Client: A single histidine marks this site, sitting in a loop among acidic residues. The target is an acyl carrier protein from Actinomycetes, or possibly one domain of it, and the binder is an antibody Fv.

The target sequence: MNAIEDRLAHLLTTRFGLTTGDLHRDATFADLEIDSISLVELAVISESEFGVALGEDEFTKDHTLRTAAELLAGKGARV

The starting design: VH: EVQLQESGAELMKPGASVKISCKATGYTSTNYEMEWIKQRPGHSLEWIGEIDIESGDTYYNEKVKGKVTFTADASSNTAYMQLSSLTSEDSAVYYCARIQNGDFYWGQGTTLTVSS VL: DIELTQSPATLSVTPGDSVSLSCRASQSVGRILHWYQQKSHESPRLLIKYRNRLVSGIPSRFSGSGSGTDFTLSINSVETEDFGVYFCQQYQGEVWTFGGGTKLDIK

In silico complex, binder last:
Amino acid sequence: MNAIEDRLAHLLTTRFGLTTGDLHRDATFADLEIDSISLVELAVISESEFGVALGEDEFTKDHTLRTAAELLAGKGARV
Amino acid sequence: EVQLQESGAELMKPGASVKISCKATGYTSTNYEMEWIKQRPGHSLEWIGEIDIESGDTYYNEKVKGKVTFTADASSNTAYMQLSSLTSEDSAVYYCARIQNGDFYWGQGTTLTVSS
Amino acid sequence: DIELTQSPATLSVTPGDSVSLSCRASQSVGRILHWYQQKSHESPRLLIKYRNRLVSGIPSRFSGSGSGTDFTLSINSVETEDFGVYFCQQYQGEVWTFGGGTKLDIK
Repeated sequence: MNAIEDRLAHLLTTRFGLTTGDLHRDATFADLEIDSISLVELAVISESEFGVALGEDEFTKDHTLRTAAELLAGKGARV
Repeated sequence: EVQLQESGAELMKPGASVKISCKATGYTSTNYEMEWIKQRPGHSLEWIGEIDIESGDTYYNEKVKGKVTFTADASSNTAYMQLSSLTSEDSAVYYCARIQNGDFYWGQGTTLTVSS
Repeated sequence: DIELTQSPATLSVTPGDSVSLSCRASQSVGRILHWYQQKSHESPRLLIKYRNRLVSGIPSRFSGSGSGTDFTLSINSVETEDFGVYFCQQYQGEVWTFGGGTKLDIK
């Protein structure tokens, strides 16, 4: 797992009530039972945490930690 | 959709080596890991290990250390598994598998028979 | 390594019966527990991912439950095409582990 994935996983565990034992880099957010409100919140938090412009609907239930991290990296996110 | 195509069945003598291939097609990325799984007749599935096709990084089940070597060709999105010093215990069906974007893909299996 | 123990080893039933298959992990796997069906001479077929998420195309008579160490696959009103071997599998920490399987036979 890369550093952006690790930070996203940390956000999910500290802010959204998931445990590390529930996470896998290629599980979809739907597989993790993350609802639409939480995805909007994750996008808002990620915009601040990574210093990137991120629309509230850019994270979807079909994203994974891997693909969400790729999206952030494509917007210039750094750790 | 992603498909995993494995090489054909092999009939080998004890002591020989064999190389089994698994090609990913139908779109996919080379930055996903390929898993290898062994199944002896009448037995459960045994994970052998994985390879990152792009980097060539490998991780082996300790139980197969020294028996198995993974390689990959990123340009053809193909993973390879070589088994050395074959014995009858290596007779099995060998699967490749991948988790990509939440979906699980399995190859059709390669049957290896090691017989004197 | 995490061990998965399936029970019973064999279960003989009549079509129309409802059944439950057990998978027990030696330590917690959270929700990372998957169920496969395998028929003779075929690749494993994923039925349930992440303890209870039914895979697209799998009949709704299949369901999964449990968490942590104790997991159950349920088949409501078994049909003749359901006979075969069922495996549980976990993938926490990049190491794949499979249970020993439960064979579902016609009584």

Consultant: Every structure and binding verdict here is a prediction drawn from a modelled interface, not a measurement. HC and LC mark the antibody's heavy and light chains, each numbered sequentially.

Client: HC Y32, in CDR-H1, rests against target D26 and R66. Does HC Y32W improve affinity?

Consultant: No, predicted affinity drops. The tryptophan only grazes R66 and loses D26, so the larger ring probably sits less well here.

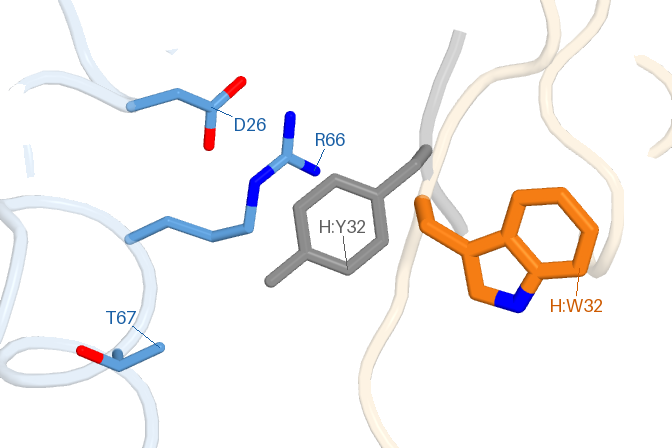
HC Y32W near target D26, R66 and T67, with the old side chain gray, the new one orange and target residues blue. Dashes in these pictures mark polar contacts in a single prediction; some don't hold up in repeat predictions, and the text doesn't count them.

Client: HC N101, in CDR-H3, lightly brushes target D26, T28, T64 and T67. Is the HC N101D variant the better binder?

Consultant: Yes, it is predicted better, and becomes the best design so far. Aspartate adds a negative charge in much the same shape, but brushes the same residues, so the contacts don't explain the gain.

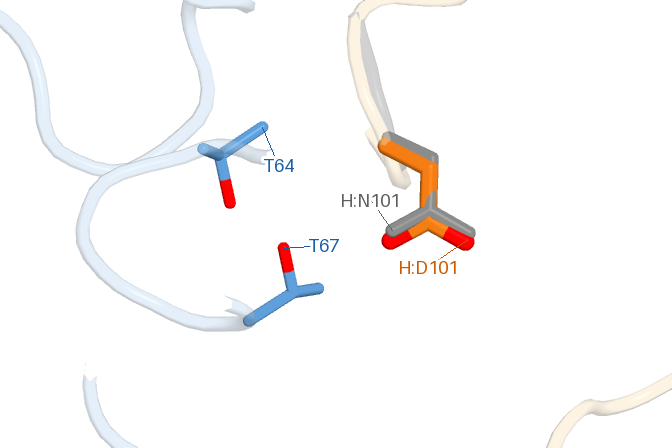
HC N101D beside target T64 and T67.

Client: Next door, HC G102 forms a backbone-to-backbone hydrogen bond with target D26. Is HC G102F an improvement on the best design so far?

Consultant: No, a large predicted step backward, and the variant has no reliable docked position. Glycine probably lets the loop approach closely enough for that bond, leaving no room for a ring.

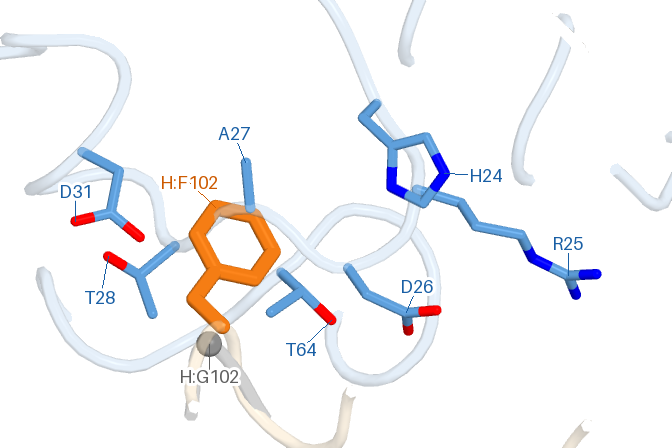
HC G102F laid onto the earlier design's pose, near target H24, R25, D26, A27 and T28.

Client: LC R31, in CDR-L1, lies against target D22, forms salt bridges with D22 and E33, and hydrogen-bonds to the target's L32 backbone. With LC R31N, is binding tightened or loosened?

Consultant: Seemingly neither in the model, so arginine stays. Asparagine gives up the salt bridges but nestles against D22, hydrogen-bonding through both side chain and backbone. Those bonds may offset the lost reach.

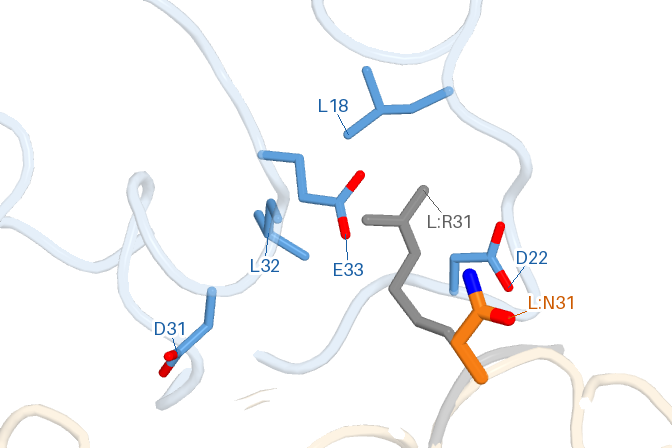
LC R31N with target D22, D31, L32 and E33.

Client: HC E33, in CDR-H1, forms salt bridges with target R25 and R66, though it is also near the like-charged D26. Does HC E33K raise affinity?

Consultant: No, computed affinity falls. Lysine finds no lasting contact with the target. Pairing with the arginines apparently matters more than escaping the aspartate, and a positive charge would tend to repel them.

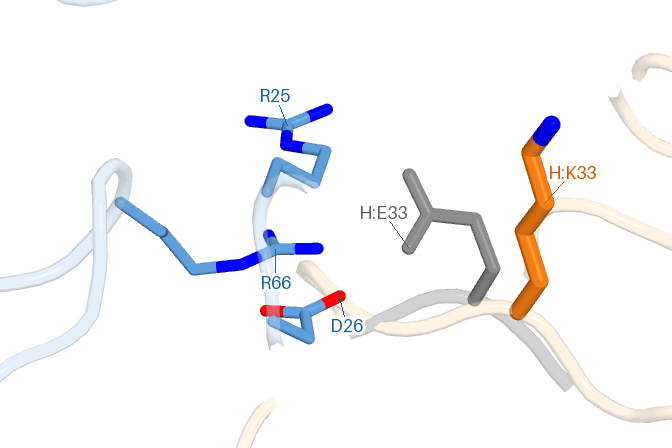
HC E33K with target R25, D26 and R66.

Client: LC Y91, in CDR-L3, leans on the site's histidine, target H24. Is LC Y91A predicted to bind better?

Consultant: Yes, predicted better, and it carries forward alongside HC N101D. Alanine hardly reaches H24, but LC R31 gains hydrogen bonds involving target D22 and the target's D31 backbone, while HC Y32 slips off D26 and R66. Removing the ring may let the antibody settle differently.

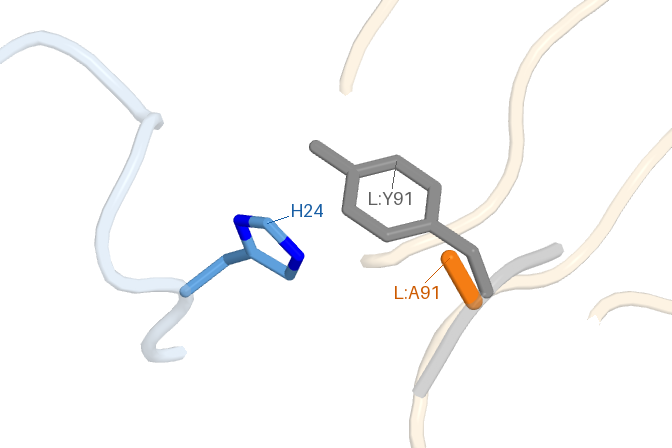
LC Y91A beside target H24.

Client: LC R31 now lies against target D22 and E33, with a backbone hydrogen bond to D22, another bond to the target's D31 backbone, and a salt bridge to E33. Would LC R31T be an improvement?

Consultant: No, the prediction is a large step backward. Threonine keeps the packing and backbone bond at D22 but nothing further out. It seems too short for target D31 and E33, and lacks the compensating side-chain bond asparagine makes in the earlier design.

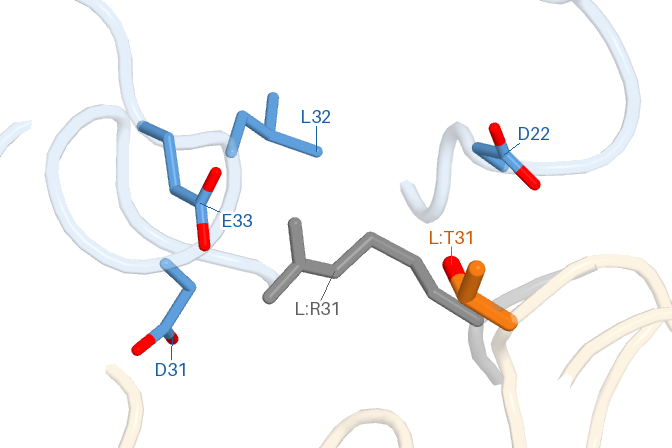
LC R31T with target D22, D31, L32 and E33.

Client: Lysine keeps the charge that LC R31 offers target E33. With LC R31K, is binding tightened or loosened?

Consultant: Loosened, by the look of the model. Lysine also holds only D22. Charge alone seems insufficient: arginine's broad, flat tip can bond to a carboxylate and a backbone carbonyl together.

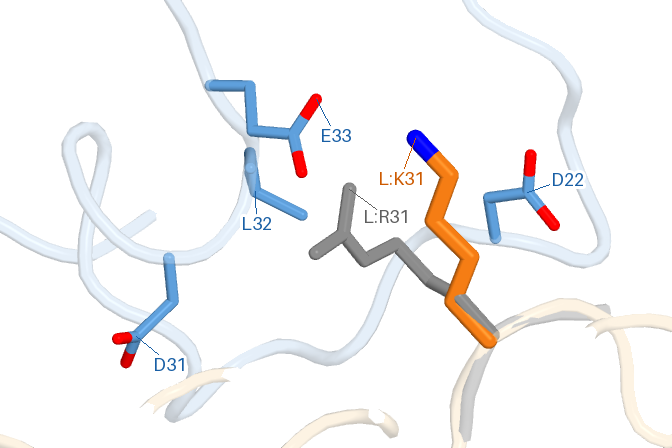
LC R31K with target D22, D31, L32 and E33.

Client: Does LC R31F, a ring in place of the arginine spanning target D22, D31 and E33, improve affinity?

Consultant: No, predicted affinity drops sharply, and no trustworthy pose emerges. A rigid, nonpolar ring is probably a poor match for these carboxylates.

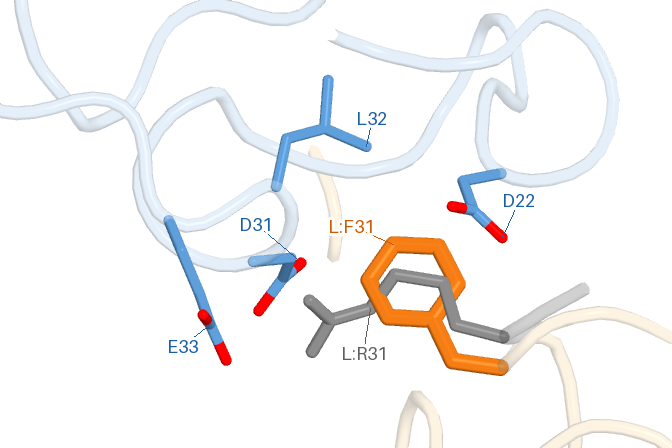
LC R31F with target D22, D31, L32 and E33.

Client: LC R53, in CDR-L2, hydrogen-bonds to the target's A30 backbone and lies against target D31 in a salt bridge. Is LC R53K the better binder?

Consultant: No, it is predicted comparable and isn't kept. Lysine loses the A30 bond, stays against D31 and moves its salt bridge to target E33. One acidic partner appears to serve about as well as another.

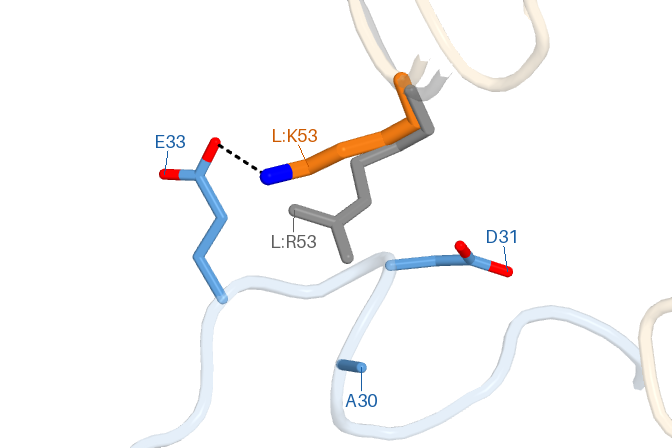
LC R53K with target A30, D31 and E33.

Client: LC I32, in CDR-L1, fits against target D22 and H24. Is LC I32P an improvement on the best design so far?

Consultant: No, a predicted step backward. Proline keeps D22 but loses H24. Some bonds form elsewhere, while LC Y50 and LC Q92 lose theirs to the backbone of target A27 and G21. Proline may both underfill the spot and reshape the loop.

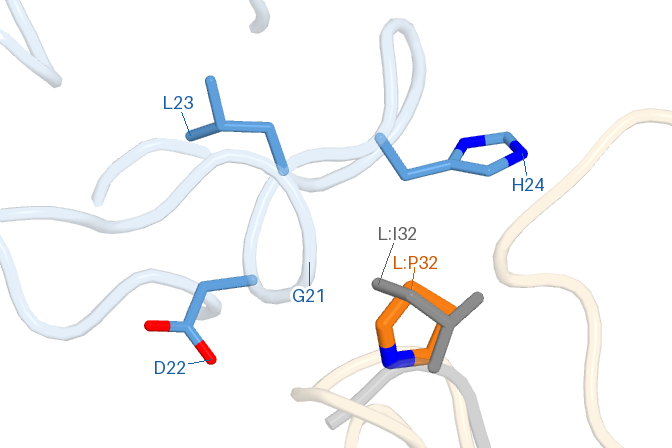
LC I32P with target G21, D22, L23 and H24.

Client: With LC I32W at that same spot against target D22 and H24, is binding tightened or loosened?

Consultant: Greatly loosened, going by the prediction, with no dependable binding position. Tryptophan is likely too bulky, which suggests a space suited to a medium-sized side chain.

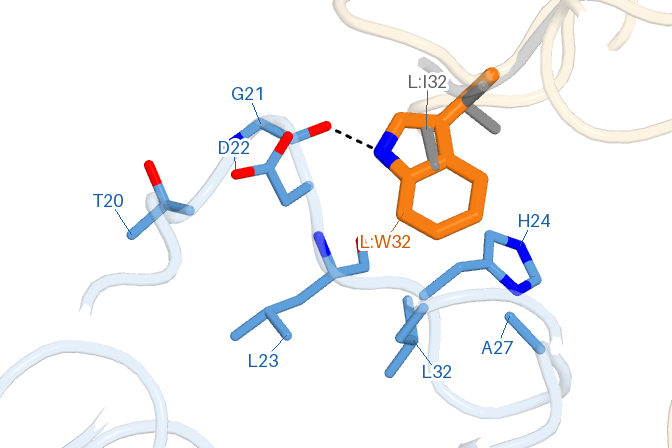
LC I32W among target G21, D22, L23, H24 and A27.

Client: HC I99, in CDR-H3, sits against target D26. Does HC I99V improve affinity?

Consultant: No, predicted affinity is steady, so isoleucine remains. Valine makes the same contact, suggesting that the extra carbon contributes little.

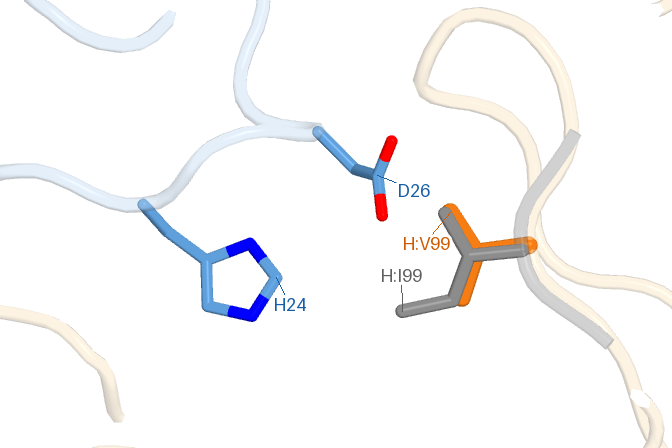
HC I99V near target H24 and D26.

Client: LC E94, in CDR-L3, has no persistent contact with the target. Is the LC E94R variant the better binder?

Consultant: Yes, predicted better, and it joins HC N101D and LC Y91A in the best design so far. Arginine makes no persistent contact either. Elsewhere, HC Y32 returns to target R66, HC N31 trades packing there for a backbone bond, and HC G102 regains its bond to D26, though HC T30 leaves target E70. The charge reversal may suit this acidic target from a distance, but that is only an inference.

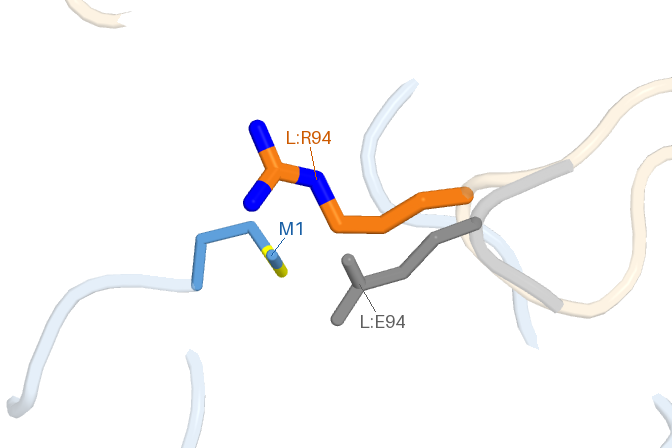
LC E94R with target M1.

Client: LC R31 still spans target D22, D31 and E33. In this design, is LC R31I an improvement?

Consultant: No, a computed step backward. Isoleucine retains the packing and backbone bond at D22, but has no polar tip for the others, the likely cost. The contacts don't explain why threonine, which keeps the same ones, suffers more.

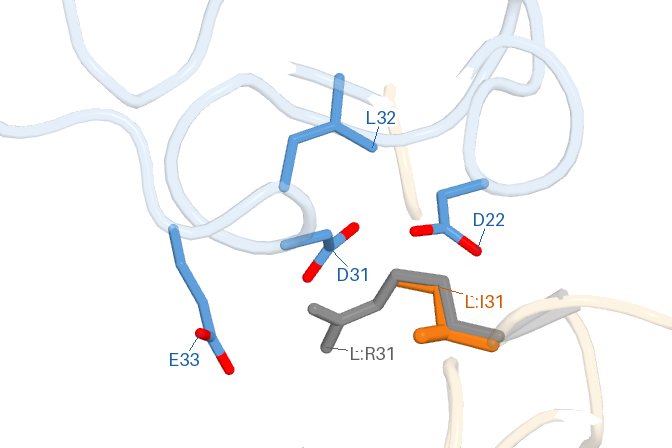
LC R31I with target D22, D31, L32 and E33.

Client: LC Q92, in CDR-L3, hydrogen-bonds to the target's G21 backbone. With LC Q92S, is binding tightened or loosened?

Consultant: Seemingly neither, as modelled, and glutamine stays. The shorter serine has no stable contact with the target, so that bond is probably worth little.

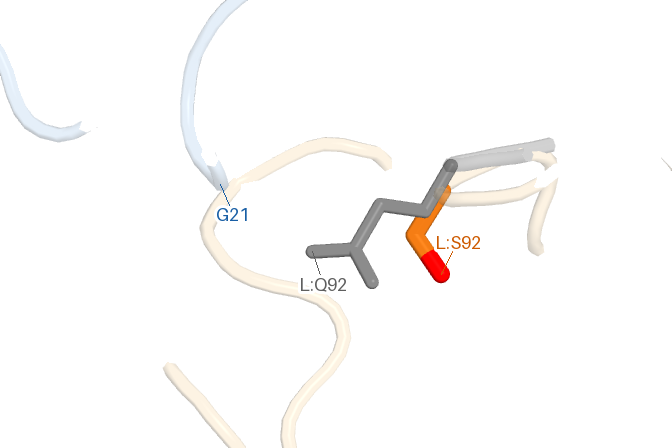
LC Q92S beside target G21.

Client: LC R53 still holds target D31 and the A30 backbone. With LC E94R now present, does LC R53K improve affinity?

Consultant: No, predicted affinity again holds steady, and arginine is retained. Lysine once more touches target D31 and pairs with E33, while HC T30 regains target E70. Either positive side chain appears to suit this patch.

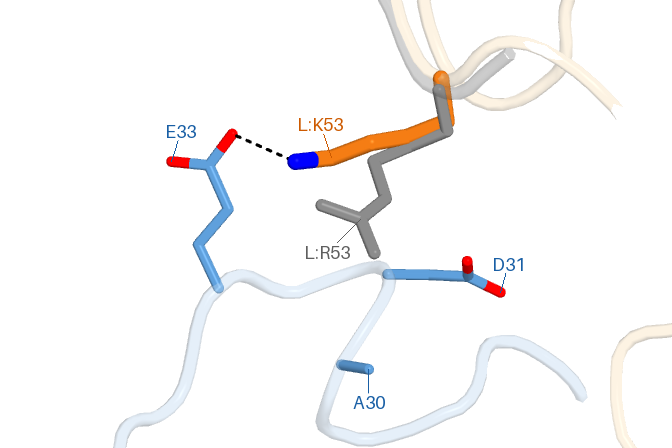
LC R53K, in the design carrying LC E94R, with target A30, D31 and E33.

Client: HC Y32 now rests on target R66 alone. Is HC Y32D the better binder?

Consultant: No, predicted worse. Aspartate forms no salt bridge with R66, nor any lasting target contact. HC T30 picks up target E70, but HC N31 and HC G102 lose their backbone bonds to R66 and D26. Taken with the tryptophan result, this suggests that tyrosine's fit counts for more than added bulk or opposite charge.

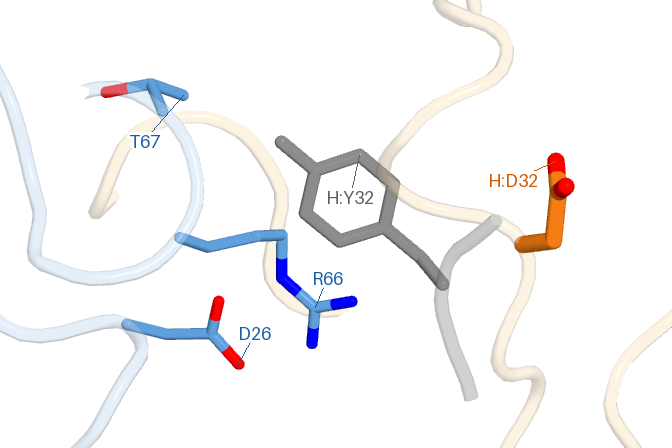
HC Y32D near target D26, R66 and T67.

Client: Which design comes out best overall?

Consultant: The one with HC N101D, LC Y91A and LC E94R. It is predicted to bind far better than the starting design, with a confidently modelled interface.

Its sequence: VH: EVQLQESGAELMKPGASVKISCKATGYTSTNYEMEWIKQRPGHSLEWIGEIDIESGDTYYNEKVKGKVTFTADASSNTAYMQLSSLTSEDSAVYYCARIQDGDFYWGQGTTLTVSS VL: DIELTQSPATLSVTPGDSVSLSCRASQSVGRILHWYQQKSHESPRLLIKYRNRLVSGIPSRFSGSGSGTDFTLSINSVETEDFGVYFCQQAQGRVWTFGGGTKLDIK

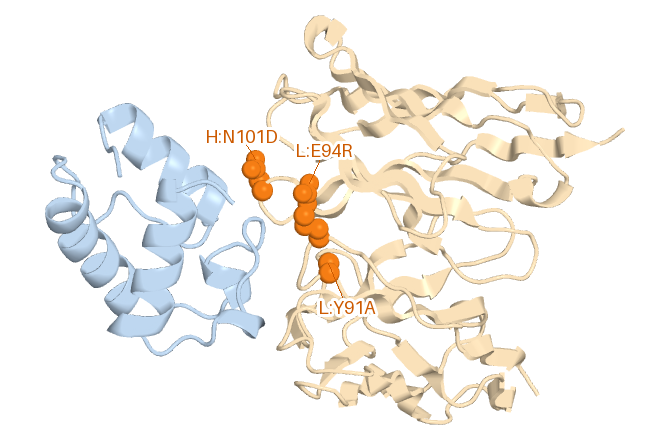
The whole final complex, with the target pale blue, the binder pale orange and side chains that differ from the start as orange spheres.

Client: So what does this target want from a binder?

Consultant: The predictions favor positive and polar LC residues facing the target's acidic D22, D31 and E33. Arginine is preferred at LC position 31, where only asparagine matches it, and that in an earlier design. Arginine or lysine serves at LC position 53. LC K49 also pairs with target D31, and LC Y50 lies against A27 and D31, though neither is varied here. The medium-sized, nonpolar LC I32 suits target D22 and H24.

Across the site, the predictions favor acidic HC E33 for target R25 and R66, tyrosine at HC position 32 against R66, and glycine at HC position 102 for the backbone bond to D26. HC position 99 tolerates valine and LC position 92 serine. The predicted gains come from HC D101, LC A91 and LC R94, which touch the target lightly at most, so positions beside the main contacts deserve attention.

The models argue against large rings at HC position 102 and LC positions 31 and 32, and against proline at LC position 32. They also disfavor threonine, isoleucine or lysine at LC position 31, tryptophan or aspartate at HC position 32, and a positive charge at HC position 33, facing the target's arginines.